Designing a minibinder for an Lrp/AsnC family regulator

The target is an Lrp/AsnC family transcriptional regulator from uncultured Tateyamaria sp.

Target sequence: MLDDVDRRILRHWQSDPSLAPTELAERARVSAGQLARRQAKMRAAGLVHGVQAMIDWAALGYAVEVSLRVTLDKTQGSAFDEFIDAARDVPEVIEIQTFLGRVDVRLSVIARDMAHYQHLYRSRILTLPHISDIEALMHVARIKSDEALPL

Starting binder sequence: SRLIRFRQRIELYVYIRNKDNKLERYTFSYDFEFYYDSDDDDGADEEFDKELNKAFDAAEKAADAFLEKLN

All the structures and binding effects described here are computed predictions, not measurements.

1. What happens with E11D/L12V/Y36L, when the binder's E11 hydrogen-bonds to target H139, L12 rests against V140 and R142, and Y36 meets L126? The variant is predicted to weaken binding, and the starting design remains the current lead. No reliable complex emerges. All three side chains shrink, so they may fall short of their partners.

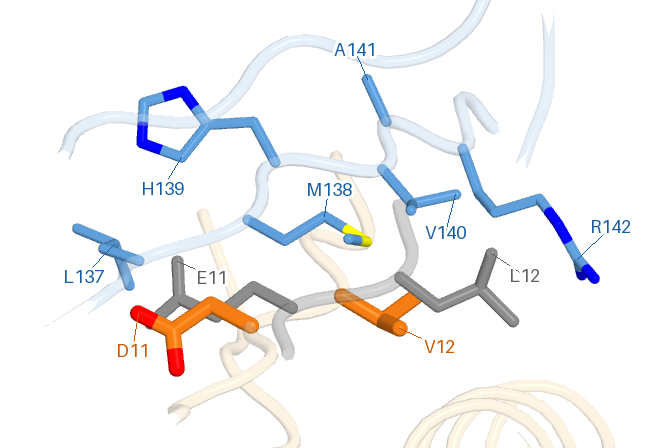
Binder changes E11D and L12V beside target residues L137 through R142, with old side chains gray, new ones orange and the target blue. Only one of the repeated predictions is pictured each time, with dashes for its possible hydrogen bonds; only those that persist from model to model count as bonds in the text.

2. How does I4W/F6I/Q8W fare, given that I4 touches target I131 and S132, F6 lies against Y121, I134 and A136, and Q8 hydrogen-bonds to Y117 and A136? It is predicted to diminish binding. The binder cannot be placed with confidence; perhaps two tryptophans crowd this strand while isoleucine underfills the space left by F6.

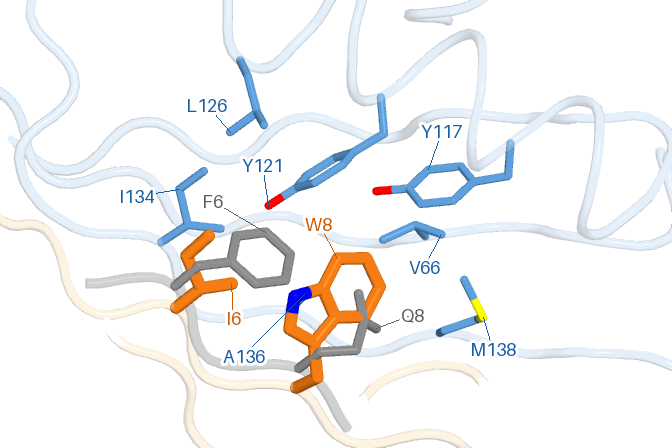
Binder changes Q8W and F6I among target residues including Y117, Y121, I134 and A136.

3. The binder's R7 forms salt bridges with target D133 and E135, and its D64 forms one with R142, so what follows from R7S/D64M? Binding is predicted to weaken, and the modelled arrangement is uncertain. Neither replacement carries a charge, so losing ion pairs at both sites is a plausible cause.

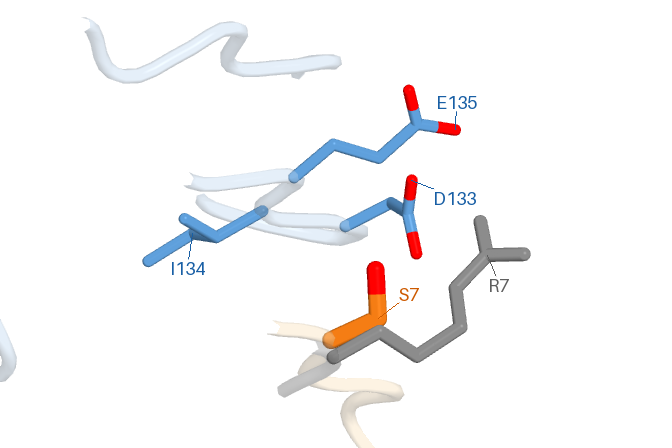
Binder change R7S near target D133, I134 and E135.

4. What about Q8M/D41L, which replaces the glutamine bonded to target Y117 and A136 and an aspartate with no consistent partner? This pair is predicted to boost binding greatly and becomes the current lead. M8 nestles against target A136 and M138, while L41 and the neighboring A44 both reach L126. Nonpolar side chains probably suit these greasy patches well enough to outweigh the lost hydrogen bonds and the R7 salt bridge to D133, though the credit cannot be divided between the changes.

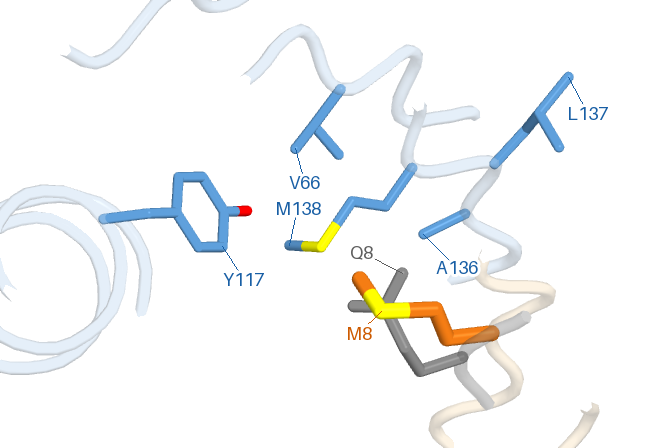
Binder change Q8M with target V66, Y117, A136, L137 and M138.

5. Can methionines stand in for R9, which lies along target L137, and Y36, which touches L126? R9M/Y36M is predicted to weaken binding sharply. Without a trustworthy complex, the cause stays unclear, although both variants that replace Y36 have now fared poorly.

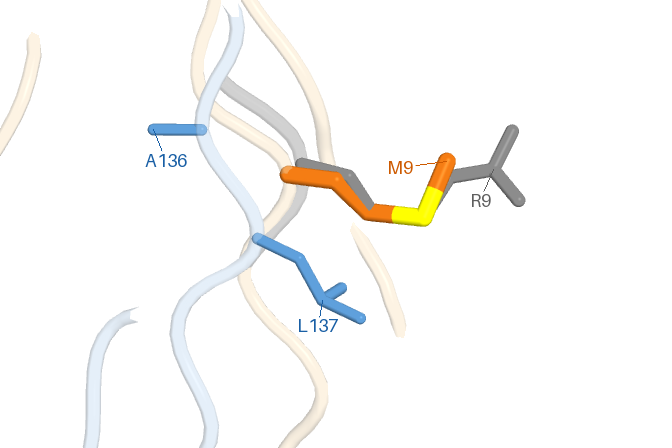
Binder change R9M near target A136 and L137, with the variant laid onto the earlier design's pose.

6. Where does R7W/F48D lead, with R7 paired to target E135 and F48 seated against Y117, Q118 and Y121? The change is predicted to diminish binding severely. W7 keeps the backbone hydrogen bonds but cannot form the salt bridge, and D48 only grazes Y121 and R122. The binder shifts, and its F6 loses Y121. A small, charged side chain is probably a poor substitute for a ring beside two tyrosines.

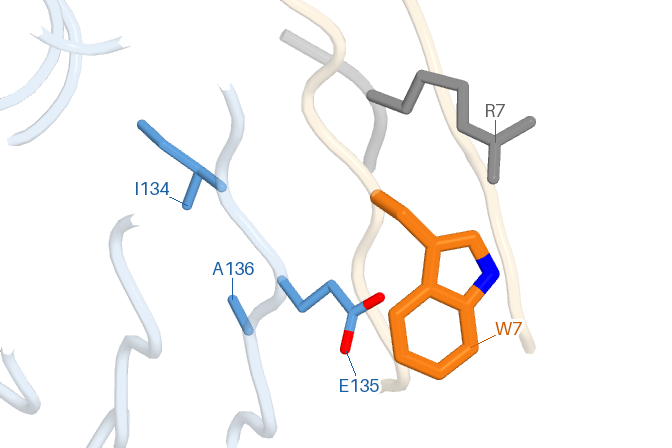
Binder change R7W beside target I134, E135 and A136.

7. And if position 48 stays hydrophobic, in R5Y/F48L, which also replaces the arginine paired with target D133? Again, binding is predicted to weaken greatly. Y5 touches D133 without a salt bridge, and L48 keeps only Y121 of the three former partners. Leucine may lack the breadth to cover this part of the target helix, though the loss of R5 could also contribute.

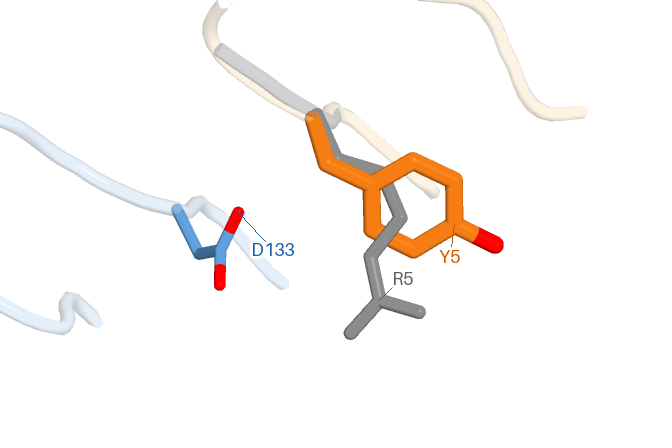
Binder change R5Y next to target D133.

8. What comes of I4V/E60Q, where I4 sits against target I131 and S132 and E60 merely brushes R142? The variant is predicted to strengthen binding and takes over as the current lead. V4 keeps both partners, Q60 still only brushes R142, and the binder's D45 loses a salt bridge to R122. These contacts do not explain the gain.

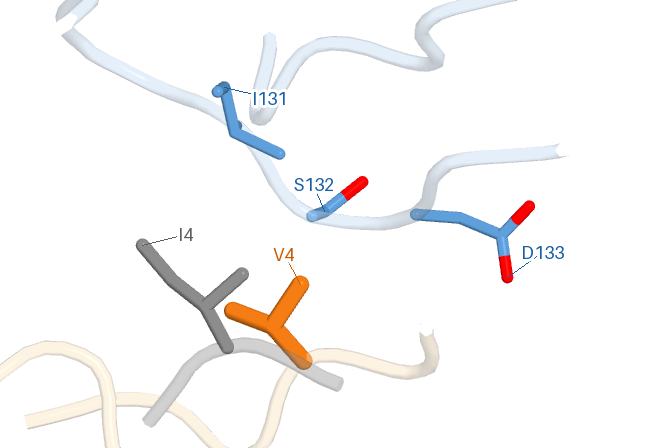
Binder change I4V with target I131, S132 and D133.

9. Is there room for L3F/L12F, when L3 hardly reaches target S132 and L12 leans on V140? This variant is predicted to diminish binding markedly. The phenylalanines find no new partners. The binder's Y15 gains a backbone hydrogen bond to K144, but I10 loses V140 and V14 loses R142. A ring at position 12 may disturb the fit of its neighbors along the strand.

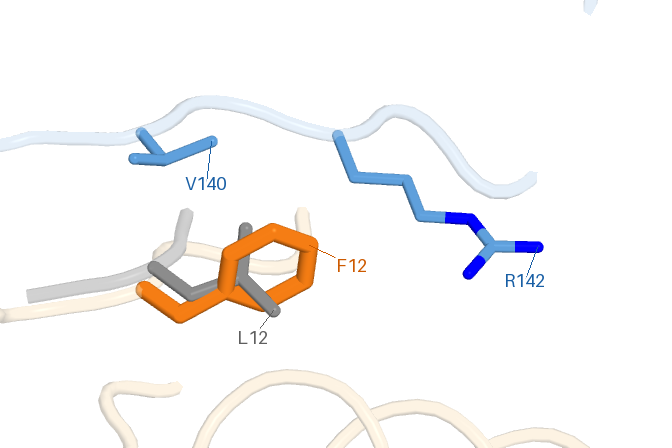
Binder change L12F near target V140 and R142.

10. What do charges do in L3K/Y15D, replacing that peripheral leucine and a tyrosine that touches target L149? Predicted binding is essentially unchanged, and the current lead stays. K3 remains marginal, D15 skims I143, K144 and S145, and the binder's Y13 trades H139 for V140 and A141. Neither original side chain appears essential here.

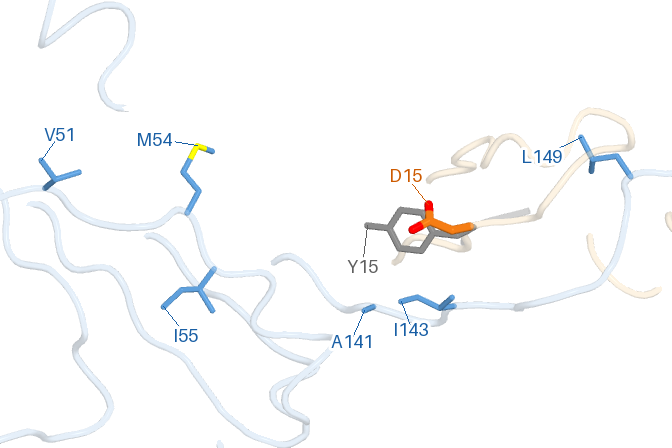
Binder change Y15D among target residues including A141, I143 and L149.

11. How does the binder respond to Y13I/L23I/L52A, given that Y13 hydrogen-bonds to target H139, L23 has no regular partner, and L52 contacts M114, Q118 and M138? Together these changes are predicted to boost binding, and they are carried forward. I13 still touches H139, though without the hydrogen bond, I23 reaches P150, and A52 only grazes Q118. The binder's Y15 gains contact with A141 and backbone hydrogen bonds to R142 and K144. Longer strand pairing may be the benefit, with isoleucine's preference for strands perhaps helping, but no change is tested alone.

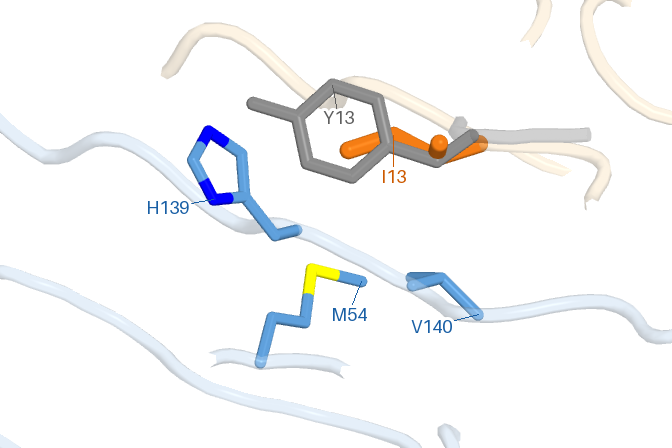
Binder change Y13I with target M54, H139 and V140.

12. What is the effect of R2Y/D45A/F56Y, where R2 and D45 form salt bridges with target D73 and R122, and F56 covers M114 and V140? Binding is predicted to stay about level, so the changes are not kept. Y2 touches D73, I131 and S132 and hydrogen-bonds to the I131 backbone. A45 still meets R122, and Y56 keeps both partners. The new contacts may offset the two lost salt bridges.

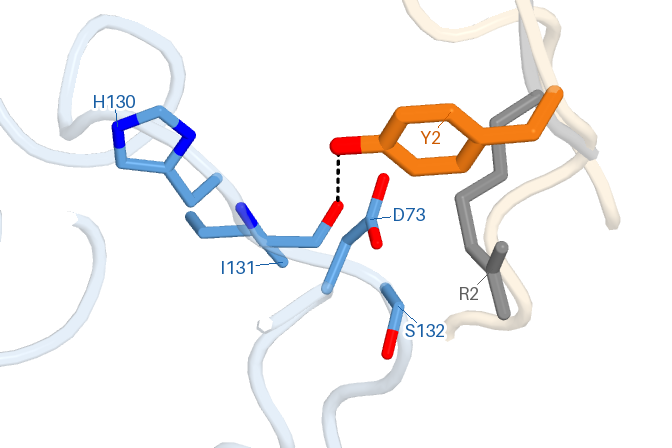
Binder change R2Y near target D73, H130, I131 and S132, with the old binder laid onto the new pose.

13. Suppose D45, paired with target R122, and F56, against M114 and V140, instead undergo D45E/F56I? That combination is predicted to weaken binding. Both replacements keep the same partners, and E45 keeps the salt bridge, so the contacts offer no clear explanation. Position 56 may prefer an aromatic ring, which would fit the tolerance of tyrosine.

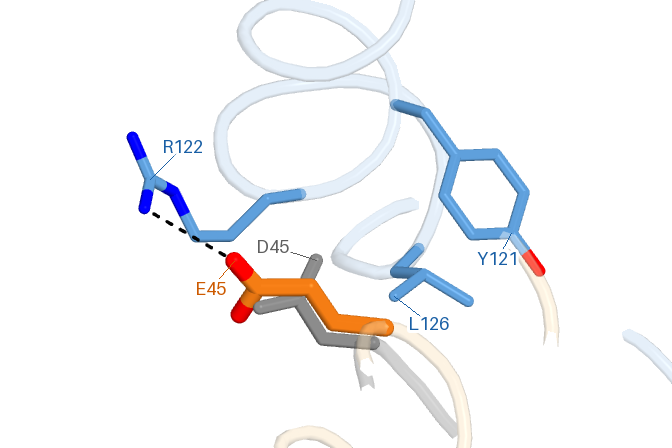
Binder change D45E beside target Y121, R122 and L126.

14. What do two amides bring in D49N/A63Q, when D49 hydrogen-bonds to target Q118 and A63 scarcely meets R142? They are predicted to diminish binding. N49 keeps its hydrogen bond and Q63 adds one to R142, but the binder's V14, Y15 and I16 lose their side-chain contacts with R142, A141 and K144. The new interaction may come at the expense of the strand's fit.

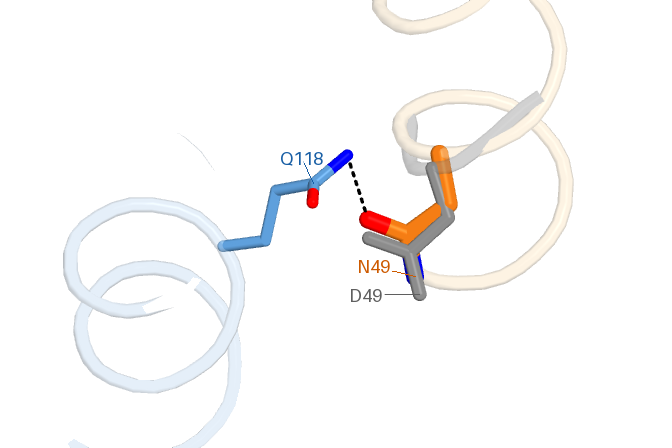
Binder change D49N next to target Q118.

15. How does R5K/Y15Q/L67D turn out, with R5 paired to target D133 near the like-charged R102, Y15 against A141, and L67 against K144? The trio is predicted to weaken binding drastically, and no dependable complex results. Since position 15 tolerated aspartate earlier, suspicion falls partly on L67D, which puts a charge in place of a nonpolar helix residue, but the cause is not isolated.

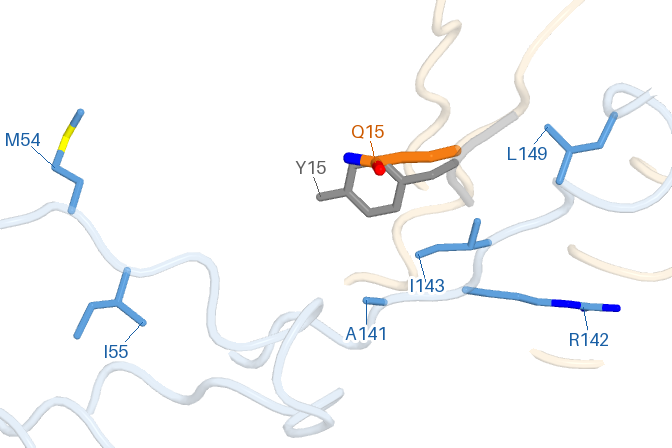
Binder change Y15Q among target residues including A141, R142, I143 and L149.

16. What happens when F6A/F56S removes one ring from target Y121 and I134 and another from M114 and V140? Binding is predicted to diminish greatly, and the binder finds no convincing placement. Alanine and serine are probably too small to cover these hydrophobic patches.

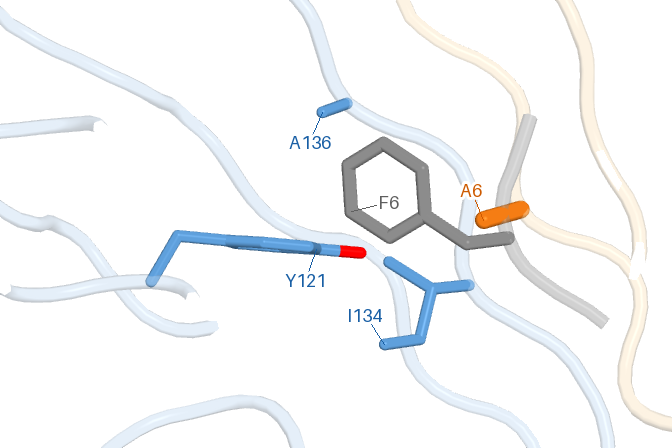
Binder change F6A with target Y121, I134 and A136.

17. Consider M8F/D45L: what follows from replacing the methionine against target A136 and M138 and the aspartate paired with R122? The variant is predicted to weaken binding substantially. F8 adds Y117, and L45 touches Y121, R122 and L126, but its salt bridge is gone, as is the hydrogen bond from binder D49 to Q118. Because the variant with alanine at 45 held level, crowding seems likelier than the lost charge alone. More contacts need not mean a better fit.

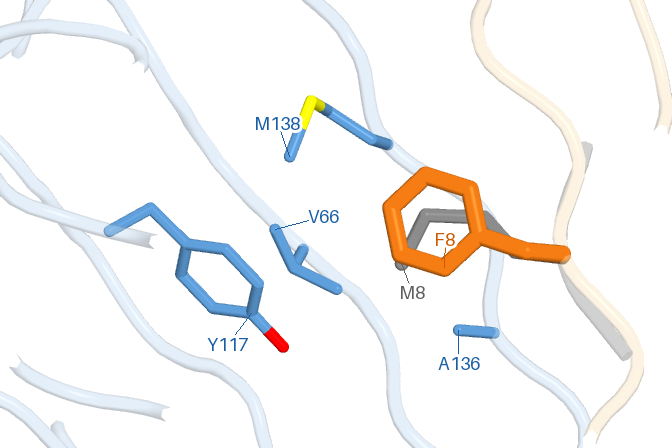
Binder change M8F with target V66, Y117, A136 and M138.

18. How do histidines serve in L3H/R5H, where L3 just skirts target S132 and R5 pairs with D133 close to R102? Little difference in binding is predicted, and the current lead is retained. H3 stays peripheral, while H5 keeps only the backbone hydrogen bond to I134. The binder's R7 picks up a salt bridge to D133, which may compensate, as may relief of the repulsion from R102.

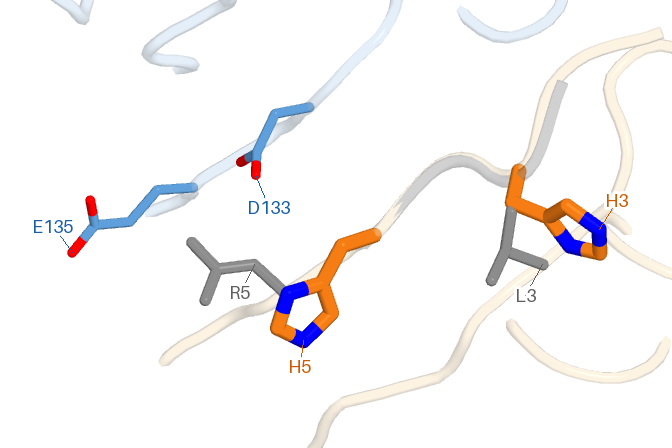
Binder changes R5H and L3H near target D133 and E135.

19. What results from I23R/F48V, when I23 touches target P150 and F48 spans Y117, Q118 and Y121? This pair is predicted to diminish binding steeply, leaving the complex poorly defined. Arginine may suit the proline contact badly, and valine is probably too short for the helix face, consistent with the other replacements of F48.

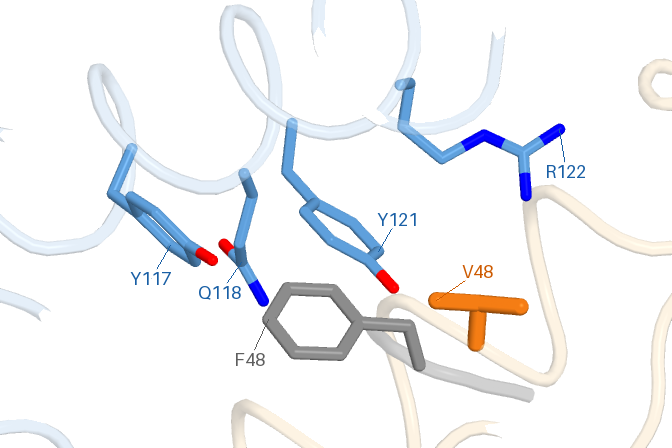
Binder change F48V beside target Y117, Q118, Y121 and R122.

The best design overall is variant 11, which carries I4V/Q8M/Y13I/L23I/D41L/L52A/E60Q. Its interface is modelled with confidence, and it is predicted to bind far more strongly than the starting design.

Final binder sequence: SRLVRFRMRIELIVYIRNKDNKIERYTFSYDFEFYYDSDDLDGADEEFDKEANKAFDAAQKAADAFLEKLN

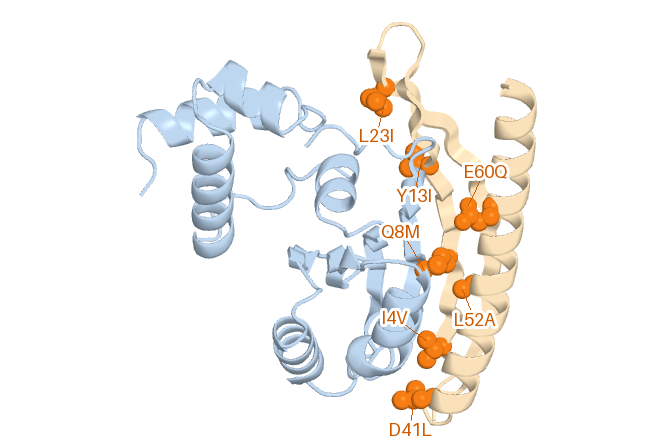
The whole final complex, with the target pale blue, the binder pale orange and side chains that differ from the start as orange spheres.

What does this target want from a binder? The predictions favor a strand whose backbone, at binder positions 5 through 15, pairs with the target from I134 to K144. Along that strand they favor a ring at 6 against Y121 and I134, a flexible methionine at 8 against A136 and M138, leucine at 12 against V140, and isoleucine at 13 beside H139. R7, R9 and E11 are best retained, as is Y36 on the second strand.

On the binder's helix, the predictions favor leucine at 41 against target L126, phenylalanine at 48 against Y117, Q118 and Y121, and phenylalanine or tyrosine at 56 over M114 and V140. Aspartates at 49 and 64 suit Q118 and R142, and L67 lies against K144. Binder positions 2, 3, 5, 15 and 45 accept some substitutions, though not all.

The predictions argue against shrinking the rings at 6, 48 and 56, putting aromatic bulk at 8 or 12, and placing side chains larger than aspartate at 45. Because every variant combines several changes, these preferences for individual positions remain inferences.